# Designing a minibinder against the replication protein RepA

The target is the replication protein RepA from Archaea, possibly a single domain of it.

Target sequence: MPRRMTAKVVRLNEIHTATRVAVIGAIIHKDDDKITIDDGTGPVDVMLSQDVPYEVKDVVRVIGRAYGSTIEAEIVQDANGINTDLYKRALGIIQTYHEY

Starting binder sequence: DDLEDISEEELVRLFARLFNKIERKLQRLSDQEAEVIEDSKLDPGERRKKLEKIRRRHNWYMYHEFRILIEILEIIEARRRRRRRDRDRDRDRQ

Modelled complex:
Amino acid sequence: MPRRMTAKVVRLNEIHTATRVAVIGAIIHKDDDKITIDDGTGPVDVMLSQDVPYEVKDVVRVIGRAYGSTIEAEIVQDANGINTDLYKRALGIIQTYHEY
Amino acid sequence: DDLEDISEEELVRLFARLFNKIERKLQRLSDQEAEVIEDSKLDPGERRKKLEKIRRRHNWYMYHEFRILIEILEIIEARRRRRRRDRDRDRDRQ
């Protein structure tokens, strides 16, 4: 099977800018079939096809398909070692790089 | 140490290049993990072994490679704070 298209690395308030997105956020709410994550620009609901071994307060990386203000998760991964504030600052540096 | 000799513009270019390189590797590992999870033909023992290897490699990039990015980010931000401080001092002298 060919490699999947590259997901766009975005903040949660920017998931509408691409079909496939990669985001990092902290879980602030968990239900049976979804989690809600926030990176300081959210929240965003992430729909799950299967349960994940993460709980509220865990930081996760999500790759999936964006639908309006929700994400249909392809994969949810542990990202607790990532400082989400530093990650947002890193995205800010990268986004301003191309404006010149 | 060598980073102190690089201009801010070059540091930003280095940062962006490294970030994109690391992110591309992380996404390849994420796709591999999803494929292993979705592969119904894998023996459960083989699936577990593949997932453990992929997750270990992903964690290594997530935690170790991003530390280098954080160091560069902090240097960029420190230089921007110094430049802002110098600008404010020059204005106060006028």
């Amino acid at each position: 099977m060919p490699r999947r298209m590259t997901a766009k690395v975005v903040r949660l308030n920017e998931i509408h800018t691409a079909t496939r997105v990669a985001v990092i956020g902290a879980i602030i709410h968990k239900d049976d079939d979804k989690i809600t994550i926030d990176d300081g620009t959210g929240p965003v609901d992430v729909m799950l096809s299967q349960d994940v071994p993460y709980e509220v307060k865990d930081v996760v990386r999500v790759i999936g398909r964006a639908y309006g203000s929700t994400i249909e998760a392809e994969i949810v991964q542990d990202a607790n070692g990532i400082n989400t504030d530093l990650y947002k600052r890193a995205l800010g540096i990268i986004q301003t790089y191309h404006e010149y | 140490d060598d980073l102190e000799d690089i201009s801010e513009e070059e540091l930003v270019r280095l940062f962006a290049r490294l970030f994109n390189k690391i992110e591309r590797k992380l996404q390849r590992l994420s796709d591999q993990e999803a494929e292993v999870i979705e592969d119904s033909k894998l023996d459960p023992g083989e699936r577990r072994k593949k997932l453990e290897k992929i997750r270990r490699r992903h964690n290594w990039y997530m935690y170790h490679e991003f530390r280098i990015l954080i160091e560069i980010l902090e240097i960029i931000e420190a230089r921007r704070r110094r430049r802002r401080r110098d600008r404010d001092r020059d204005r106060d002298r006028q």

All structures and binding outcomes described here were computed, not measured, and only experiments could confirm them.

## The second helix beside the target's glycine loop

Trial 1 took the starting design as the running best and made one edit, Y to M at position 63, in the binder's second helix. The resulting binder was predicted to be a tighter binder of the target than the running best. Y63 had made a hydrogen bond to the backbone of the target's G81 and packed against that same residue. M63 lost the hydrogen bond but kept the packing. A flexible, greasy side chain may simply suit this small glycine surface better than a bulky ring with a polar tip. The edit was carried forward, so M63 belonged to the running best from here on.

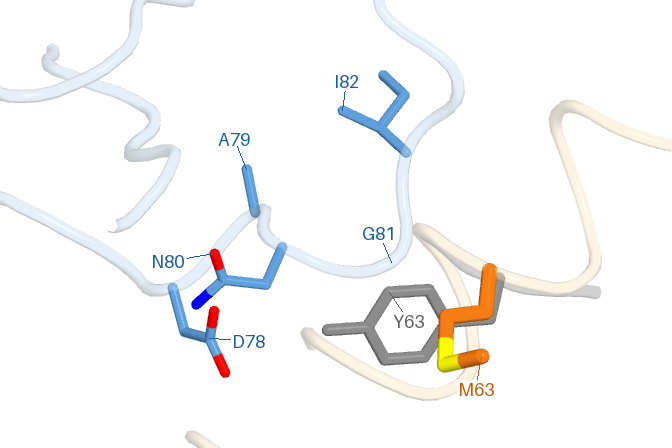
Y to M at position 63, with the old side chain in gray, the new one in orange and the target's residues, including A79, G81 and I82, in blue. These views use one predicted model apiece and draw its polar contacts as dashes; the discussion ignores those that don't recur across predictions.

## The first helix, from the greasy patch to the strands

Trial 2 moved to the first helix, with the edit F to Y at position 15. Relative to the running best, it was predicted to make the binder a poorer binder of the target. F15 lay against a greasy patch formed by the target's A90, I93 and I94, and Y15 touched the same three residues. The binder's S30 also gained a hydrogen bond to the target's R61, which evidently did not compensate. The likely problem is the added hydroxyl, a polar group placed among nonpolar neighbors. F15 stayed.

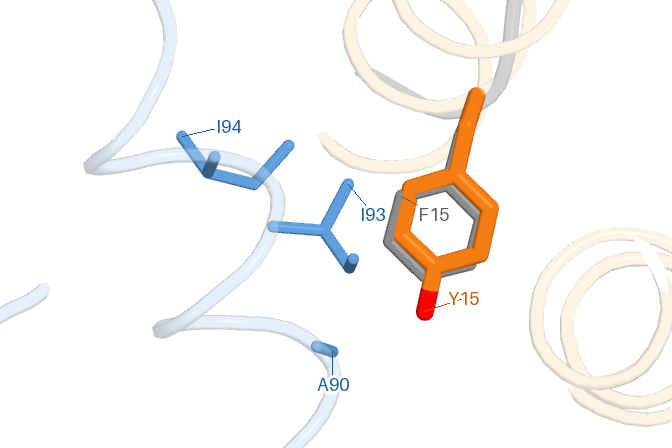
F to Y at position 15, beside the target's A90, I93 and I94.

Trial 3 tested E to D at position 33, farther along the same helix. With the edit in place, predicted binding fell sharply. E33 had packed against the target's I75 and formed a hydrogen bond with its Q77. D33 still packed against I75 but no longer bonded to Q77. Aspartate carries the same charge on a shorter side chain, so reach is the probable shortfall. S30 again picked up a hydrogen bond to R61, without rescuing the design. E33 was kept.

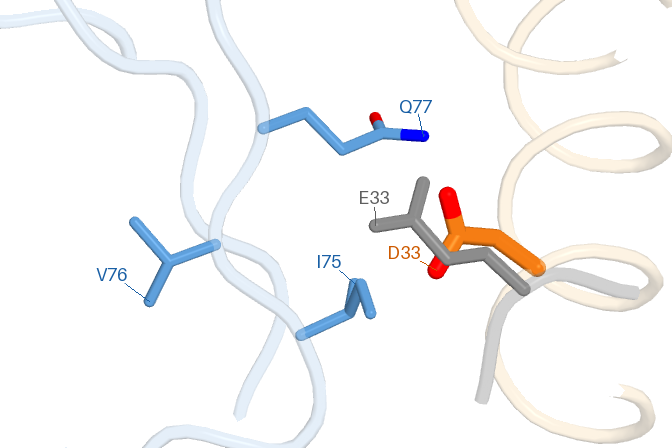
E to D at position 33, near the target's I75 and Q77.

Trial 4 stayed at that position with E to L. For this variant, predicted affinity for the target dropped far below that of the running best. L33 kept the packing on I75 but, having no polar group, could not keep the hydrogen bond to Q77. Elsewhere, the binder's D31 gained a salt bridge with the target's R4, while its F66 lost packing on I82. Greasy contact with I75 alone seems a poor substitute for glutamate's polar contact. The edit was dropped.

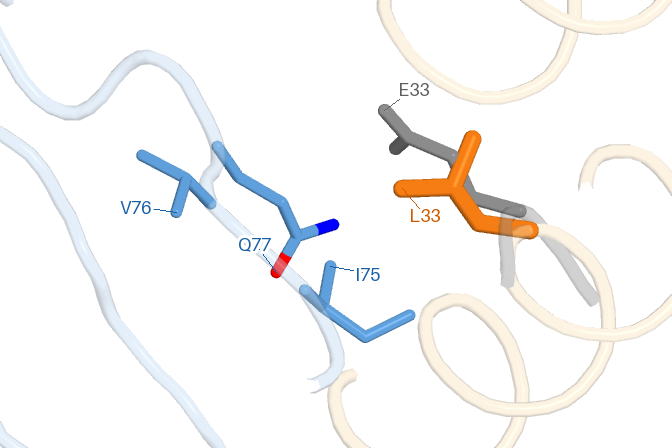
E to L at position 33, near the target's I75 and Q77.

Trial 5 made the neighboring edit, A to P at position 34. The variant was predicted to bind the target worse. A34 had only grazed the target's E74 and I75, whereas P34 packed against R4 and I75. The binder's S30 and H58 each gained a hydrogen bond to R61, but E33 lost its packing on I75. More local contact did not help, perhaps because proline fits poorly within a helix, where it cannot supply the usual backbone hydrogen bond. Alanine remained.

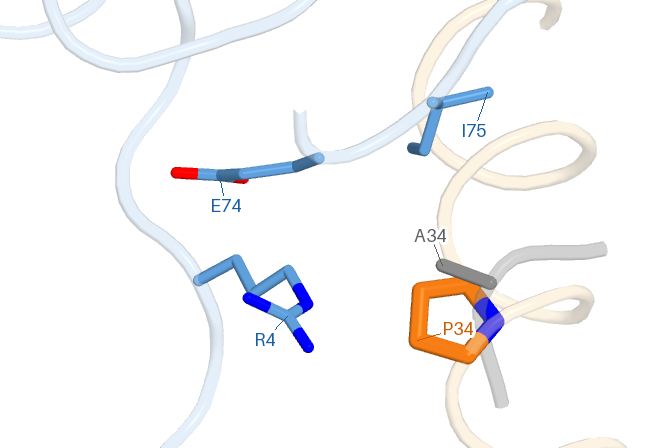
A to P at position 34, near the target's R4, E74 and I75.

Trial 6 examined R to S at position 17, also in the first helix. In terms of binding the target, the edit presumably left the binder on par with the running best. Neither R17 nor S17 held a steady contact with the target. Swapping a long, charged side chain for a small, polar one therefore removed nothing visible from the interface, which fits the level prediction. With no gain to keep, the running best retained R17.

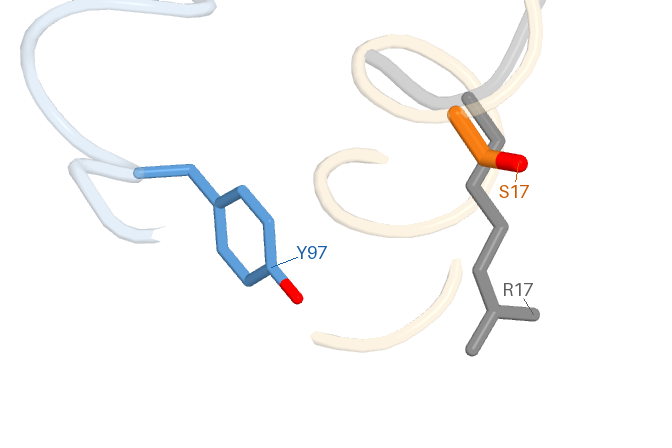
R to S at position 17, with the target's Y97 shown.

In trial 7, it was E to P at position 33 that was evaluated, and the resulting binder was predicted to be looser on the target than the running best. P33 packed against Q77 but lost both the hydrogen bond to it and the packing on I75. Around it, the binder's D31 lost its salt bridge with the target's R20, and H58 stopped packing on Q77. New contacts from E23 to Y87, S30 to I75 and R55 to D78 did not make up the difference. Proline lacks glutamate's charged group and also strains a helix, so either could be to blame. E33 stayed in place.

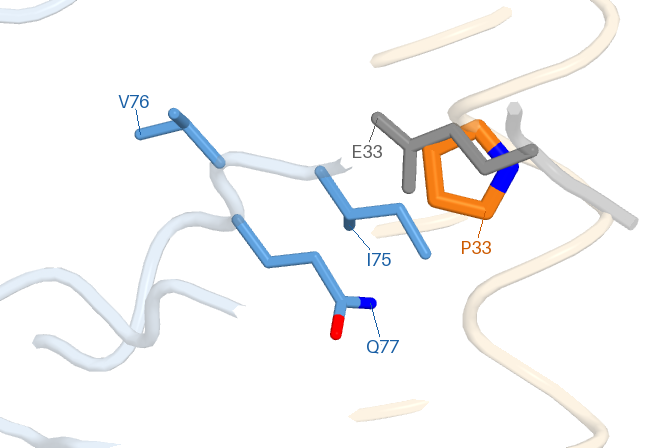
E to P at position 33, near the target's I75 and Q77.

Trial 8 introduced L to R at position 29. Relative to the running best, this was predicted to make the binder a poorer binder of the target. Both L29 and R29 only brushed the target's Q77, so the direct contact hardly changed. The differences lay nearby: the binder's H58 lost its hydrogen bond and packing on Q77, and M63 lost its packing on G81, while L26 and S30 gained contacts with R61. Replacing a greasy side chain with a long, charged one may have disturbed these neighbors. L29 was retained.

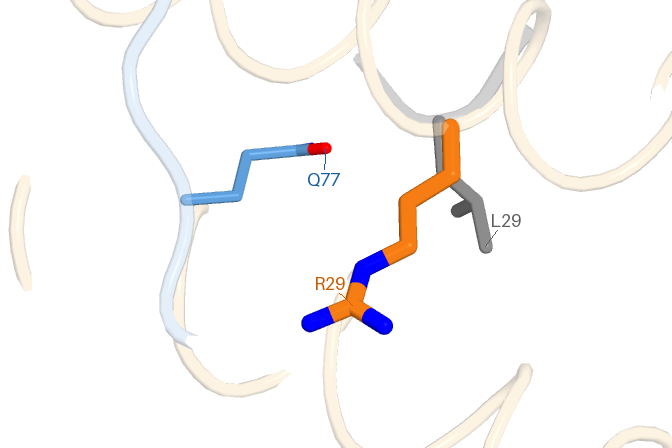
L to R at position 29, near the target's Q77.

Trial 9 put Y in place of E at position 33. With that edit, predicted binding fell steeply. Y33 had no steady contact with the target at all, so both the packing on I75 and the hydrogen bond to Q77 disappeared. Tyrosine has a polar tip, but it is bulky and uncharged, and it apparently could not settle where glutamate had. The running best kept E33.

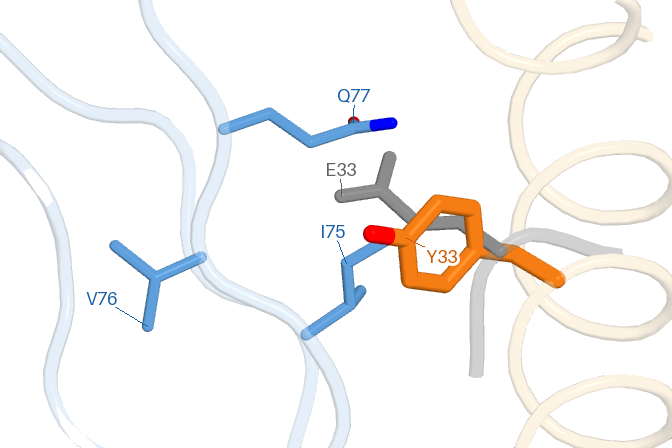
E to Y at position 33, near the target's I75 and Q77.

## The end of the chain and the second helix

Trial 10 turned to the binder's last residue, with Q to D at position 94. For this variant, predicted affinity for the target rose far above that of the running best. Neither Q94 nor D94 held a steady contact with the target. What changed was the first helix: E9 now packed on the target's Y97, and V12 and A16 on I94, while F15 lost its packing on A90, I93 and I94. The edit adds a negative charge, but these contacts do not show how a change at the chain's end would cause that shift. D94 was carried forward, joining M63 in the running best.

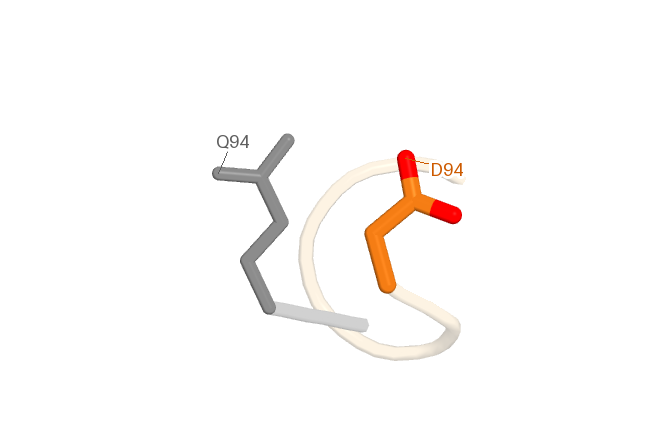
Q to D at position 94, with the old binder laid onto the new pose and no target residue close enough to be drawn.

Trial 11 returned to the second helix with M to I at position 63. The variant was predicted to bind the target much worse. I63 still packed on G81, as M63 had. Farther away, F15 went back to packing on A90, I93 and I94, while E9 lost Y97, V12 lost I94 and L26 lost R61. Isoleucine is greasy too, but it is branched and stiffer, which may suit this spot less well than methionine's flexible chain. M63 stayed.

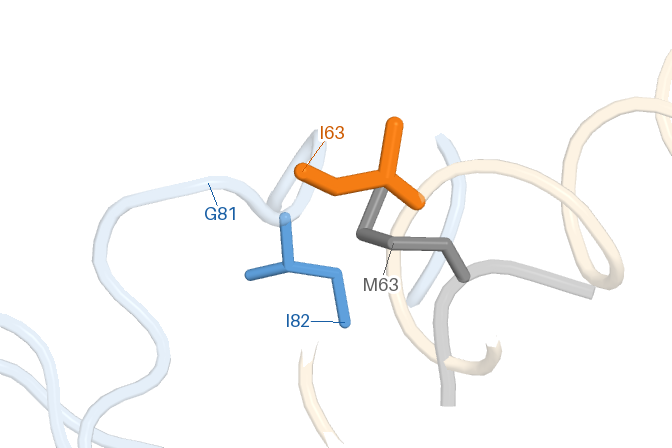
M to I at position 63, near the target's G81 and I82.

## Back along the first helix

Trial 12 tried F to L at position 15. In terms of binding the target, the edit presumably made the binder inferior to the running best. F15 now only grazed I94, yet L15 packed on A90, I93 and I94. E9 gained a hydrogen bond to Y97 and F19 packed on Y87 and A90, while V12 lost I94 and L26 lost R61. The added local contact does not explain the decline. One possibility is that position 15 favors a side chain that is both aromatic and nonpolar, since leucine lacks the ring and tyrosine adds a hydroxyl. F15 was kept.

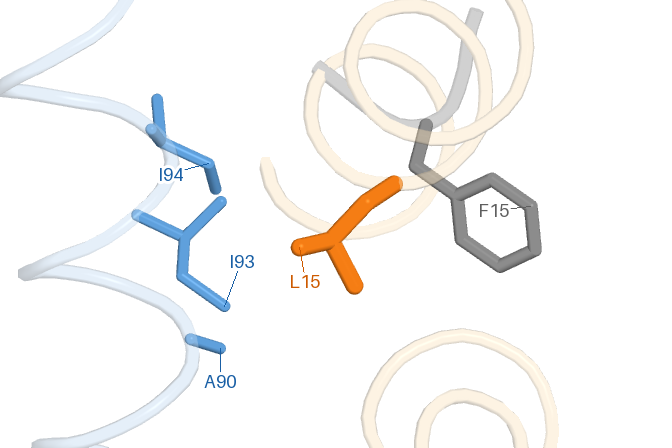
F to L at position 15, near the target's A90, I93 and I94.

Trial 13 evaluated F to W at position 19, and the resulting binder was predicted to be a far looser binder of the target than the running best. F19 had packed on the target's V9. W19 packed instead on Y87, A90 and I94. At the same time, F15 returned to A90, I93 and I94, while E9, V12 and A16 lost their packing on Y97 and I94. Tryptophan's larger ring system may be too big to sit where phenylalanine did. The edit was not adopted.

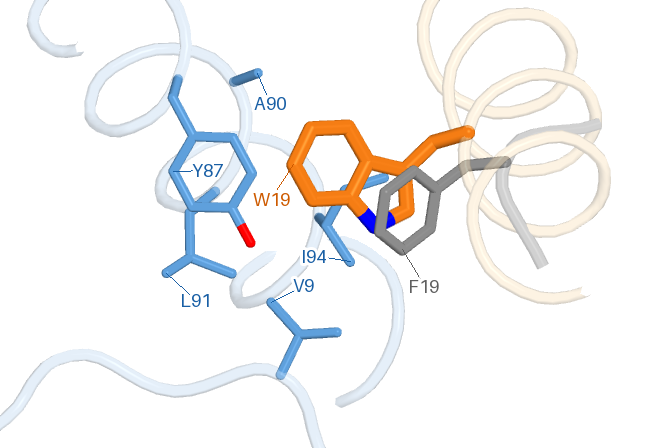
F to W at position 19, near the target's V9, Y87, A90 and I94.

Trial 14 made the edit E to D at position 35. Relative to the running best, it was predicted to make an equivalent binder of the target. Neither E35 nor D35 held a steady contact with the target. The edit also kept the negative charge and merely shortened the side chain, so a level result is unsurprising. The running best continued with E35.

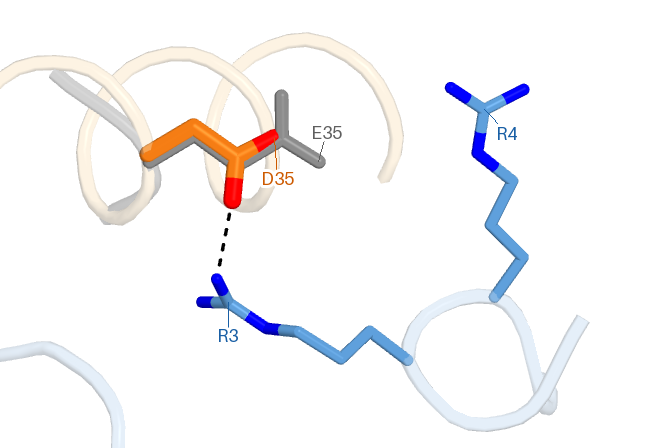
E to D at position 35, with the target's R3 and R4 shown.

Trial 15 revisited position 34 with A to S. With this edit in place, predicted binding stayed level. A34 had packed on the target's I75, while S34 made only light contact with R4, E74 and I75. H58 lost a hydrogen bond to R61, as F19 gained packing on L91 and M63 on I82. Serine is nearly as small as alanine, which may be why the site tolerated it. Alanine was retained.

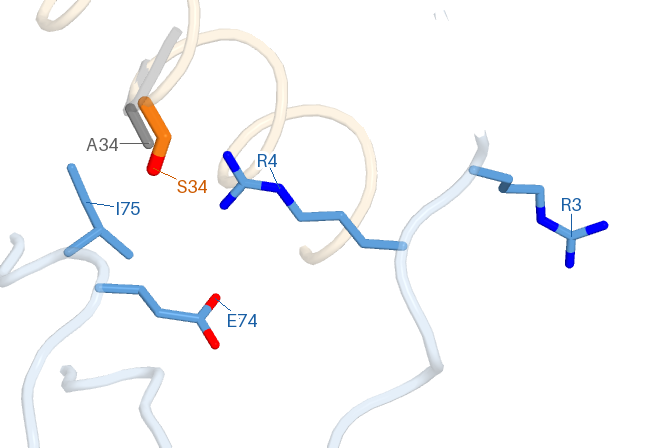
A to S at position 34, near the target's R4, E74 and I75.

Trial 16 examined S to T at position 30. For this variant, predicted affinity for the target stayed level with the running best. S30 had a hydrogen bond to Q77. T30 kept it, added another to R61, and packed on I63, I75 and Q77. Against that, L26 lost its packing on R61. Threonine keeps serine's hydroxyl and adds a methyl group, so retaining the bond makes sense, but the extra contacts brought no predicted gain. S30 remained.

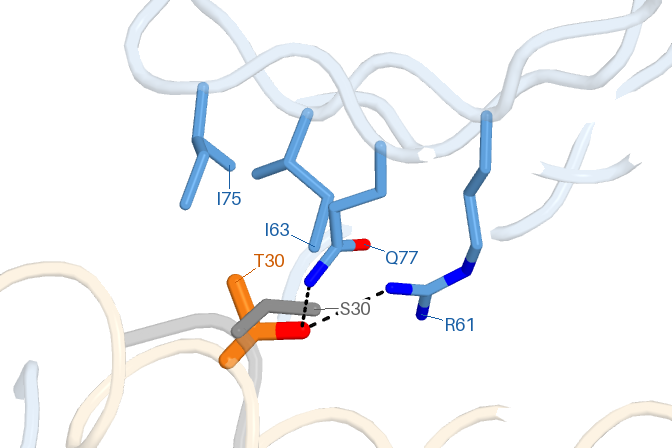
S to T at position 30, near the target's R61, I63, I75 and Q77.

Trial 17 tested I to M at position 37. The variant was predicted to bind the target far worse. Both side chains merely grazed the target's Q50 and I75, so the local contacts offer no explanation. The visible changes were distant: F15 resumed packing on A90, I93 and I94, while E9 lost Y97, and V12 and A16 lost I94. Why so modest an edit should accompany that shift is unclear. I37 was kept.

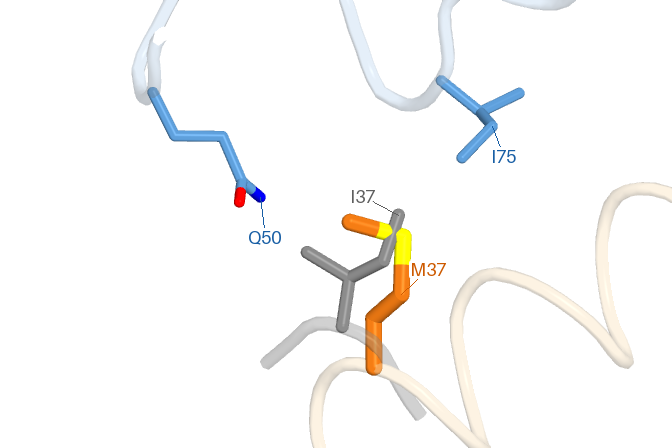
I to M at position 37, near the target's Q50 and I75.

Trial 18 placed M in place of E at position 33. In terms of binding the target, the edit presumably made the binder far inferior to the running best. M33 packed on both I75 and Q77 but lost the hydrogen bond to Q77. The first helix also shifted its contacts, with F15 back on A90, I93 and I94, and E9, V12 and A16 losing theirs. Methionine is long and flexible but cannot replace glutamate's charged group, the likeliest local reason. E33 stayed.

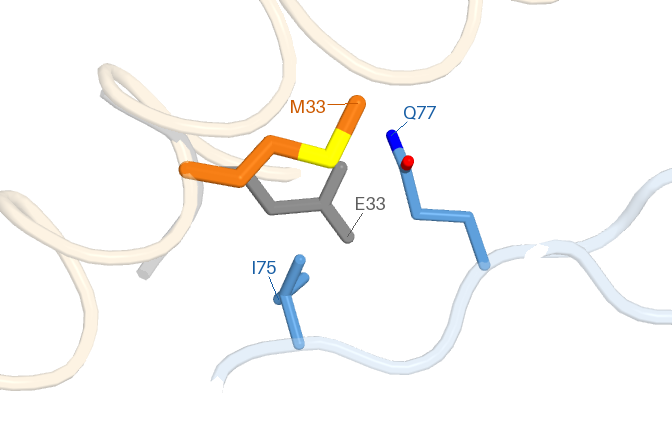
E to M at position 33, near the target's I75 and Q77.

The overall best was therefore the design from trial 10, which carries Y to M at position 63 and Q to D at position 94. It was predicted to bind far better than the starting design.

Final binder sequence: DDLEDISEEELVRLFARLFNKIERKLQRLSDQEAEVIEDSKLDPGERRKKLEKIRRRHNWYMMHEFRILIEILEIIEARRRRRRRDRDRDRDRD

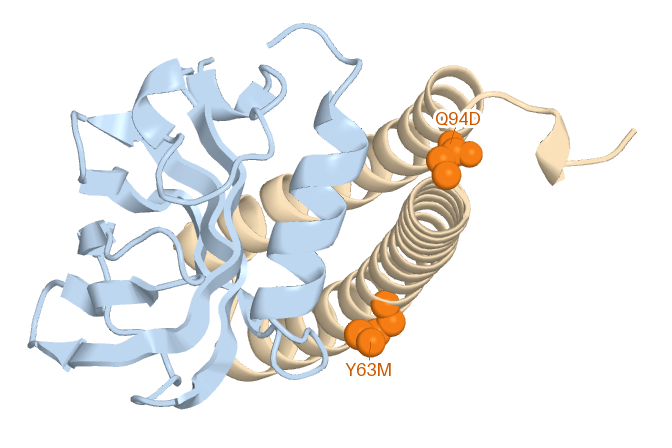
The whole final complex, with the target in pale blue, the binder in pale orange and the side chains that differ from the start as orange spheres.

## What this target wants from a binder

The predictions favor a two-helix grip. Near the start of the first helix, E8, E9, V12 and R13 gather around the target's Y97, with V12 also reaching I93 and I94. The second helix lays F66, L69, I70 and L73 along the greasy surface that includes I82, L86, Y87, A90 and I93. Charged pairs frame the site: the binder's E23 with R61, D31 with R20, and E77 with R89. These contacts were not tested by edits of their own, so their individual worth is unknown.

Position 33 gives the clearest lesson. The predictions favor glutamate, which packs on I75 and hydrogen-bonds to Q77. Aspartate, leucine, proline, tyrosine and methionine all lost that bond, and all were predicted to be worse. Packing on I75 alone was not enough.

At position 63, beside G81, methionine was preferred to both tyrosine and isoleucine, so a flexible, greasy side chain looks best there. Phenylalanine was favored at position 15 over tyrosine and leucine, and at position 19 over tryptophan. Position 34 accepts small side chains but not proline, and position 30 accepts either serine or threonine. It also seems wise to avoid arginine at position 29 and methionine at position 37, although the contacts explain those results less well.

Two cautions remain. Aspartate at position 94 came with a large predicted gain without touching the target, so its benefit is real only within the model and its cause is open. And added contacts did not reliably mean better predicted binding: proline at position 34, leucine at position 15 and threonine at position 30 all gained some without improving the design.